The target was the macrolide export ATP-binding/permease protein MacB.

Target sequence: MLPLSLNDIAVTFPGLDSPVLTIPKLDIAAGERVAITGPSGSGKSTFVNIITGLERLTHGSARWGETELSALSESRRDRFRGENIGLIMQDFHLFSALSALDNVLLPARLARAAGTERIKRAHDLLERVGLSRHDQKTGTMSRGEMQRVAVARALLREPGIIVADEPTASLDAASGETVGSLLLELAEGATLIVVSHDQRLIAPLTREISLLAGVIASDEKRG

Starting minibinder sequence: MSELLKRQVEAFNRLIKAMEEKGIPEEEIDAVRMLRDQIPYIPAPKPYLKVRLPFSSFTDDVREDPEIMKEIRKLLKILEEGR

Computed backbone of the complex, before any changes:
Amino acid sequence: MLPLSLNDIAVTFPGLDSPVLTIPKLDIAAGERVAITGPSGSGKSTFVNIITGLERLTHGSARWGETELSALSESRRDRFRGENIGLIMQDFHLFSALSALDNVLLPARLARAAGTERIKRAHDLLERVGLSRHDQKTGTMSRGEMQRVAVARALLREPGIIVADEPTASLDAASGETVGSLLLELAEGATLIVVSHDQRLIAPLTREISLLAGVIASDEKRG
Amino acid sequence: MSELLKRQVEAFNRLIKAMEEKGIPEEEIDAVRMLRDQIPYIPAPKPYLKVRLPFSSFTDDVREDPEIMKEIRKLLKILEEGR
Repeated sequence: MLPLSLNDIAVTFPGLDSPVLTIPKLDIAAGERVAITGPSGSGKSTFVNIITGLERLTHGSARWGETELSALSESRRDRFRGENIGLIMQDFHLFSALSALDNVLLPARLARAAGTERIKRAHDLLERVGLSRHDQKTGTMSRGEMQRVAVARALLREPGIIVADEPTASLDAASGETVGSLLLELAEGATLIVVSHDQRLIAPLTREISLLAGVIASDEKRG
Repeated sequence: MSELLKRQVEAFNRLIKAMEEKGIPEEEIDAVRMLRDQIPYIPAPKPYLKVRLPFSSFTDDVREDPEIMKEIRKLLKILEEGR
């Protein structure tokens, strides 16, 4: 589990007159379960891109534990993300002609880390997310099943950080409830950040940070 | 779209060749071959992000090799142009 510290964040895009995200200070403790909410255009996607290192931070600081993302090259941000962040996204980012198992194992194979124990873990994770046909190509799966494959993939390397960006937004209510429950159950042992408008997923989280027009509008802890 | 796909596949093959010439273990090269073979099945938009995300998992032998990284940057540029 890694804590997050943001200081003096100001993100601008060419052609815009004002920052799309401004955060003077935000601290998230190791193991916290945090919802990021807000309307379309509030800065949520920029927030995800900054904290995962998908976008370079040119002003301010974004630190996970001992690692300052703003001090890393693009290649080193990629390394940090591959080693530390389980990333779950609305559009799955699965490869449709690969099996569920091959999709889950792909990052580990690129890391030369798909040995016997990791392969066994991949099978176990697929069973835990309720998928028994590990060799089924993901192009033949429902959206709910595809997102369960993506959850298993994100957890394979035992990340200290899990970032879920609208993980239930493409799913019907029943599938969304299943995926949301699995995410909350299986993310134990990590700092969890969930960007969502799905109240069933937000309600069990212990902190809600609301973004409006690129700034933190509220930051509420609850039980 | 056939000509863009041909360029994308060729860029993957140059990356694979550079990895082979540098002695990168076959497990890692095979994963790149699997990604190459998926390119025809990625609907528009966004082959760029789909490929970039798993590339976060490359080992340091790849990340620290300037000839391999040159081919990675060329591949990602071609994938970005295809959006």

All structures and changes in binding described here came from computation, not from experiment.

## Variant 1: M34L + L53D

M34L + L53D gave a large predicted loss against the starting design, which remained the parent. In the binder, M34 on helix 2 had rested against target L98 and D102, and L53 on helix 3 against target L54 and H93. The variant could not be placed reliably on MacB. Putting a charged aspartate into a largely nonpolar contact was plausibly costly, but the two replacements could not be judged separately.

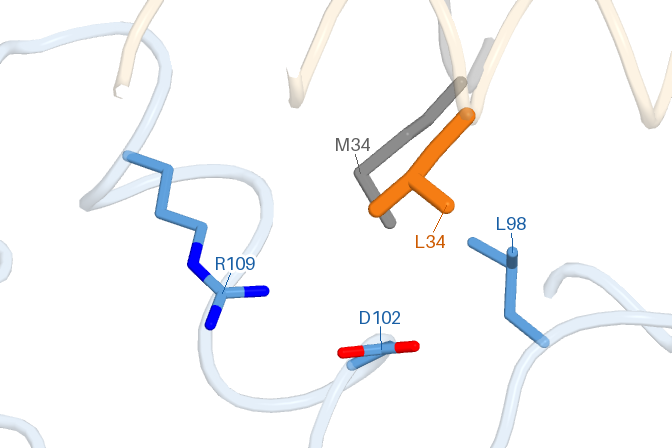
M34L beside target L98, D102 and R109, with the old side chain in gray, the new one in orange and target residues in blue. The close-ups each come from a single predicted structure, whose polar contacts are dashed; the text follows the consensus of the predictions, so the two can differ.

## Variant 2: I24Y + R63Y

With I24Y + R63Y, the design came out far behind in the prediction. The binder's loop residue I24 had only grazed target R112, while R63 on helix 4 had hydrogen-bonded to the backbone of target S75 and lain against D78 and R79. No dependable model of the complex emerged, leaving it unclear whether either bulky tyrosine alone was responsible.

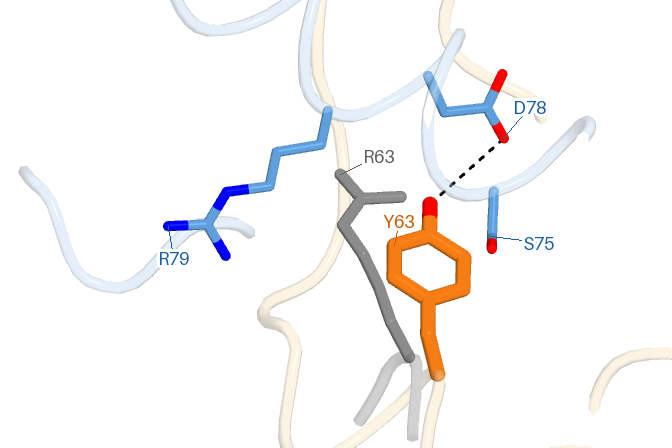
R63Y with target S75, D78 and R79.

## Variant 3: S57H

S57H produced a predicted gain and became the parent. On binder helix 3, serine had touched target P107, hydrogen-bonded to R157 and made a backbone-to-backbone hydrogen bond with A111. Histidine kept all of this and also reached target G82, packing against it and hydrogen-bonding to its backbone. Binder K50 additionally settled against target L94. The imidazole ring probably helped by filling more space while still offering polar atoms for hydrogen bonds.

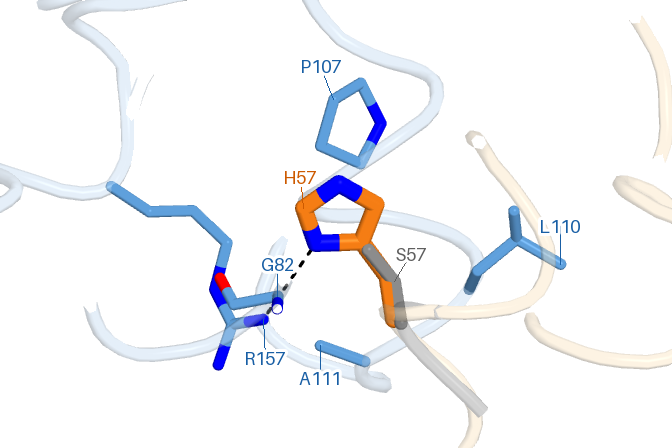
S57H among target G82, P107, L110, A111 and R157.

## Variant 4: H57A

H57A was a much poorer predicted binder than its parent, and its position on the target was uncertain. Alanine's methyl group could not reproduce histidine's side-chain hydrogen bonds with target G82 and R157. Since the small serine had been workable here, the loss of polarity seemed a better explanation than the loss of size alone.

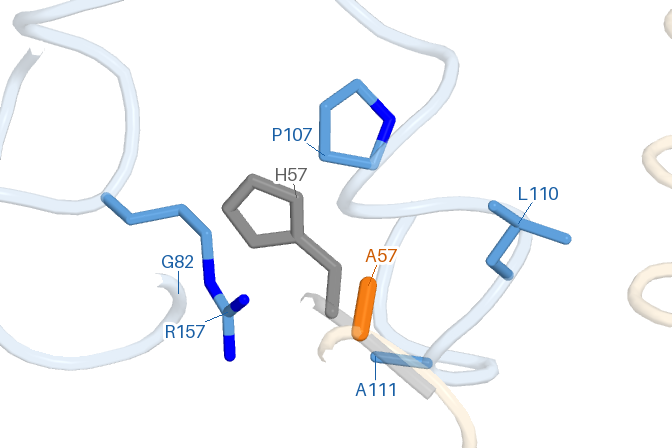
H57A shown with target G82, P107, L110, A111 and R157.

## Variant 5: E28N

E28N came out behind in the prediction and was not kept. Glutamate on binder helix 2 had packed against target L110 and R112, forming a salt bridge with the arginine. Asparagine hydrogen-bonded to R112 and the L110 backbone but no longer packed against L110. Packing also lapsed between binder K50, D61 and R63 and target L94, R112 and D78, respectively. The shorter side chain may have fitted this surface less well, despite its hydrogen bonds.

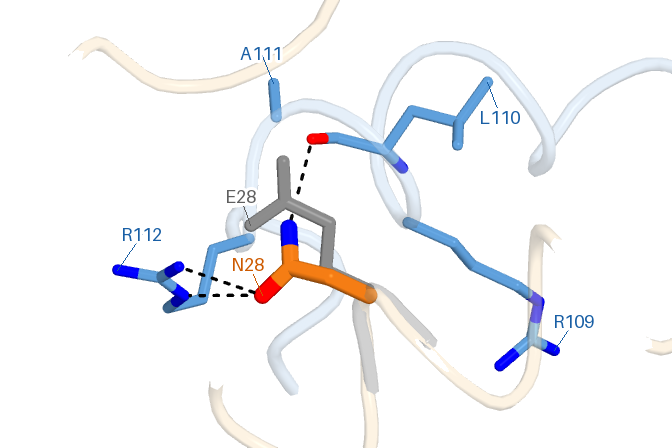
E28N next to target R109, L110, A111 and R112.

## Variant 6: F55Y + F58I

A large predicted loss followed F55Y + F58I, so the parent stood. Binder F55 on helix 3 had barely reached target L110, whereas F58 in the following loop had packed against it. The variant had no trustworthy bound arrangement. Either the added hydroxyl or the swap of a flat ring for a branched side chain could have disturbed this nonpolar patch.

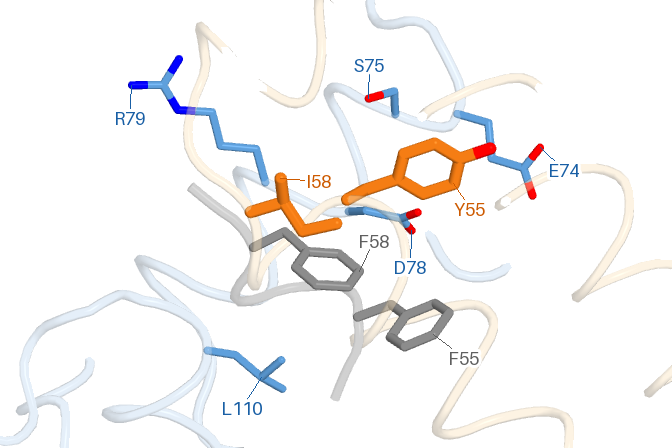
F55Y + F58I laid onto the parent's pose, with target E74, S75, D78, R79 and L110.

## Variant 7: R63D

R63D fell far behind the parent in the prediction. Aspartate gave up arginine's hydrogen bond to the target S75 backbone and its packing on D78, and only brushed R79. Binder K50 also stopped packing on target L94, as did binder L53 on target L54. A negative charge might seem a good partner for R79, but no salt bridge formed. Aspartate was perhaps too short to cover that residue, and nearby target D78 may have repelled it.

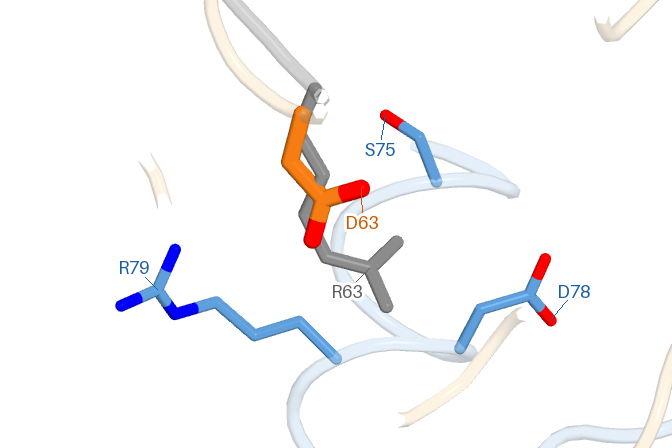
R63D near target S75, D78 and R79.

## Variant 8: Y41L

Y41L was a better predicted binder and was carried forward. Tyrosine on binder helix 2 had lain against target A97, while leucine only skimmed S96 and A97. Binder K50 also lost its packing on target L94. These contacts did not explain the gain, though they suggested that the aromatic ring was dispensable.

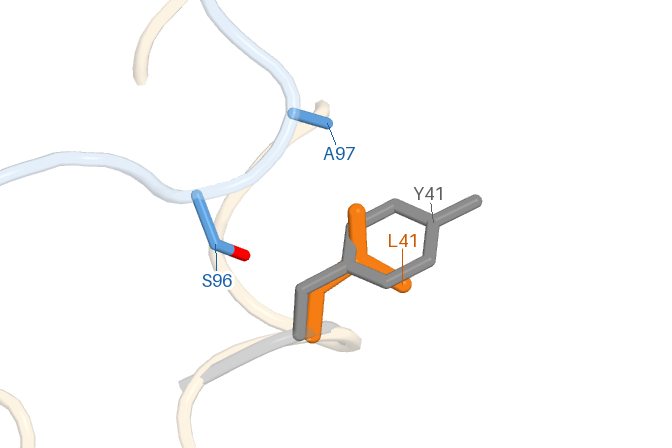
Y41L alongside target S96 and A97.

## Variant 9: Q38E + P45N

Q38E + P45N came out ahead in the prediction, and both replacements entered the parent. Glutamine on binder helix 2 had packed against target F95, A97 and L98 and hydrogen-bonded to the A97 backbone. Glutamate preserved that packing and extended the hydrogen bonding to the backbone of S96 and L98. A carboxylate is well suited to accepting hydrogen bonds from a run of backbone NH groups, which offered a plausible explanation. Binder loop position 45 had no lasting target contact before or after, but an indirect contribution from it could not be excluded.

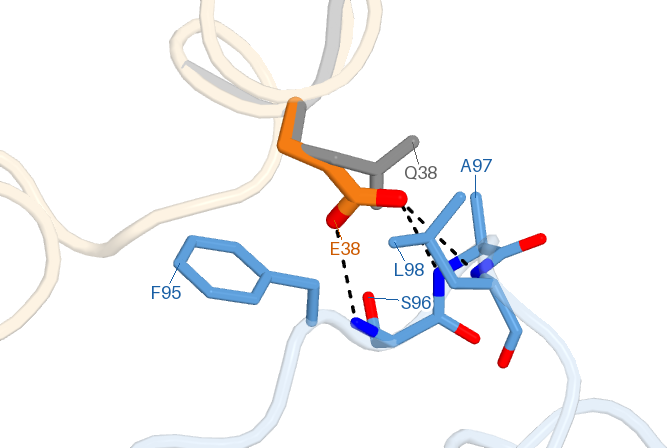
Q38E at target F95, S96, A97 and L98.

## Variant 10: D61P

The prediction for D61P was a large loss, and the parent was retained. Aspartate on binder helix 4 had packed against target R112 and formed a salt bridge with it, whereas proline scarcely touched it. Losing the charge pair probably mattered, and proline's restricted backbone may also have disturbed the helix.

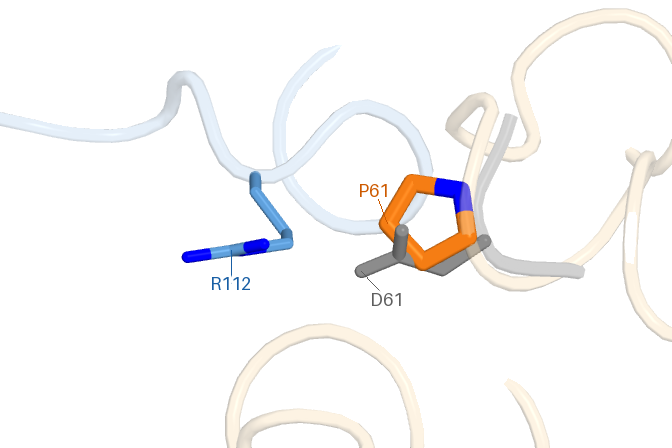
D61P facing target R112.

## Variant 11: F58W + D61L

F58W + D61L made a far poorer predicted binder, with no reliable placement on MacB. Tryptophan enlarged the ring that had rested on target L110, and leucine removed the charge that had paired with target R112. The result was consistent with a need for an acid at binder position 61, but crowding by tryptophan was also possible.

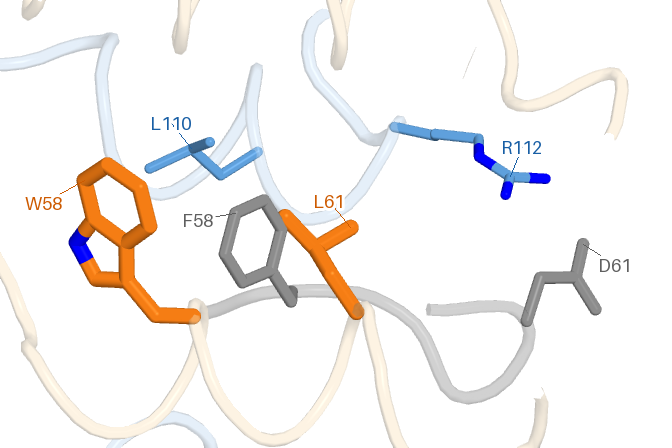
F58W + D61L overlaid on the parent's pose, with target L110 and R112.

## Variant 12: P54M + R63F

P54M + R63F brought a predicted gain and supplied the new parent. On binder helix 3, proline had packed only on target F95, while the longer, flexible methionine also reached L106, P107 and R153. Phenylalanine at binder position 63 stayed against target R79 but gave up the contacts with S75 and D78.

Nearby, binder E64 gained a salt bridge with target R79, and binder S56 a hydrogen bond to the target D78 backbone. These gains came despite binder D60 approaching the like-charged target E83, and binder L53 losing its packing on target L54. Fuller nonpolar packing by methionine was a likely contributor, although neither replacement was tested alone. Arginine was evidently not essential at position 63 in this combination.

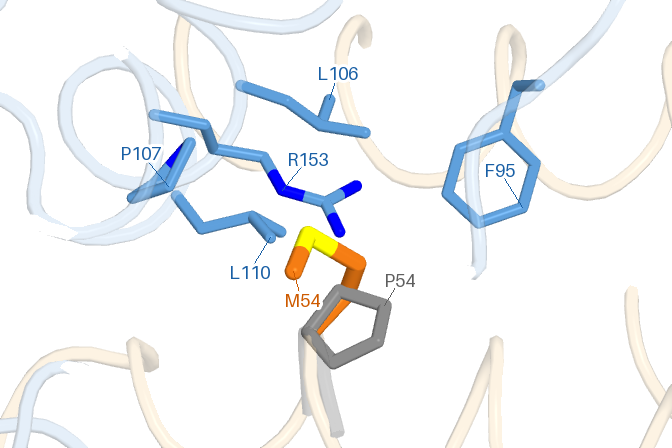
P54M among target F95, L106, P107, L110 and R153.

## Variant 13: F58H

F58H finished far behind in the prediction and was dropped. Instead of resting on target L110, the polar histidine lay against S75 and R79 and hydrogen-bonded to the latter. Binder L35 now touched target L110, and binder V62 met A111 and R112. Meanwhile, binder P25 and E27 lost their packing on target R112, and E27 its hydrogen bond to the A114 backbone. This rearrangement suggested that phenylalanine had helped hold the binder in place.

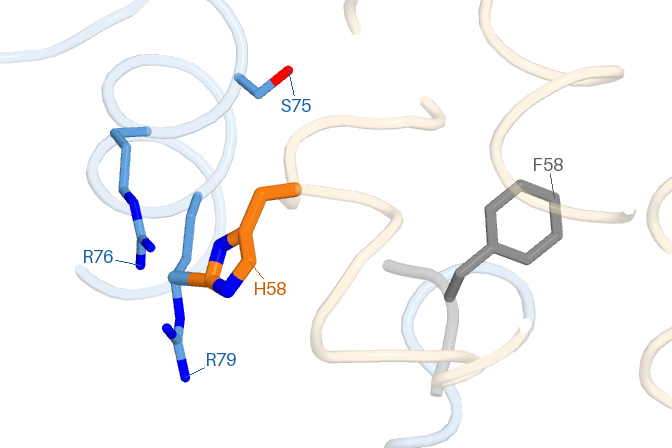
F58H with target S75, R76 and R79, the parent being laid onto the variant's pose.

## Variant 14: H57L

H57L led to a large predicted loss, leaving the parent unchanged. Leucine still packed on target P107 and L110, but the hydrogen bonds with G82, A111 and R157 disappeared. Binder E27 and E28 stopped packing on target R112, and E27 lost its bond to A114. New contacts from binder L49 to target L54 and binder F63 to target S75 did not compensate. As with alanine, the likely lesson was that this site needed a side chain able to hydrogen-bond.

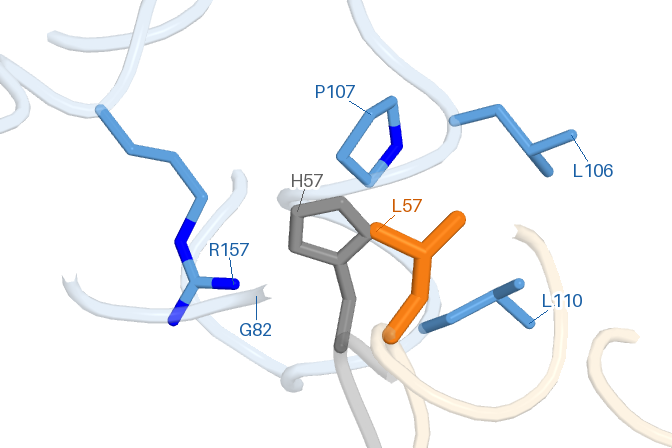
H57L surrounded by target G82, L106, P107, L110 and R157.

## Variant 15: E28Q

E28Q left predicted binding essentially unchanged, and the parent kept its glutamate. Glutamine still packed against target L110 and R112, exchanging the salt bridge for hydrogen bonds to R112 and the L110 backbone. Binder M54 gained contact with target L110 as binder H57 lost it. Compared with the asparagine result, this suggested that length mattered more than charge at position 28.

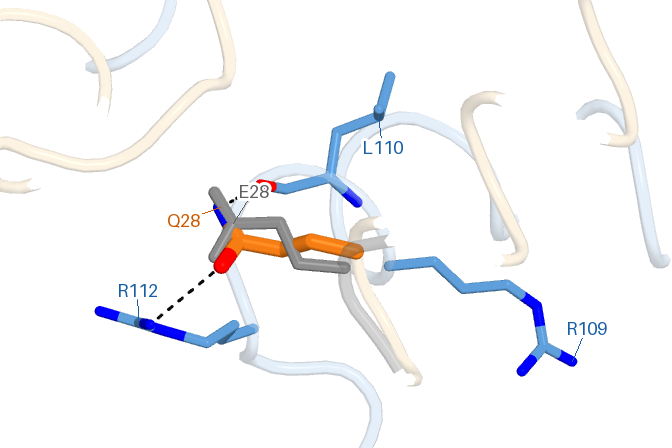
E28Q beside target R109, L110 and R112.

## What the predictions favor

The best design was variant 12, carrying Q38E + Y41L + P45N + P54M + S57H + R63F. It was a far better predicted binder than the starting design, with a confidently modelled interface.

Final sequence: MSELLKRQVEAFNRLIKAMEEKGIPEEEIDAVRMLRDEIPLIPANKPYLKVRLMFSHFTDDVFEDPEIMKEIRKLLKILEEGR

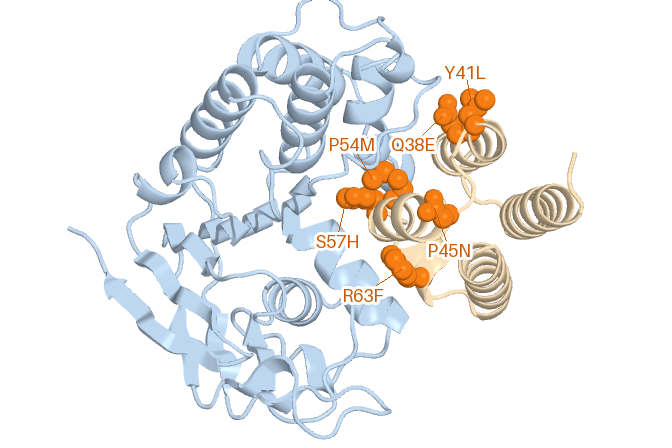
The final complex, with MacB in pale blue, the binder in pale orange and side chains that differ from the start as orange spheres.

The predictions favor nonpolar cover over target F95, L106, P107 and L110, supplied by binder L35, I42, M54 and F58, with L49 and L53 against target H93. Every variant that replaced F58 fared much worse, though only histidine was tested alone. Beside this patch, the favored design has a hydrogen-bonding side chain at 57, best of those tried histidine, for target G82 and R157, and glutamate at 38 for the S96 to L98 backbone.

Around target R112, the predictions favor aspartate at binder position 61 and a long polar residue, glutamate or glutamine, at 28. Target R79 is met by the binder's acidic D60 and E64 and by the ring of F63, while leucine serves better than tyrosine at the peripheral position 41. The choices to avoid are alanine or leucine at 57, asparagine at 28, histidine at 58, proline at 61 and aspartate at 63.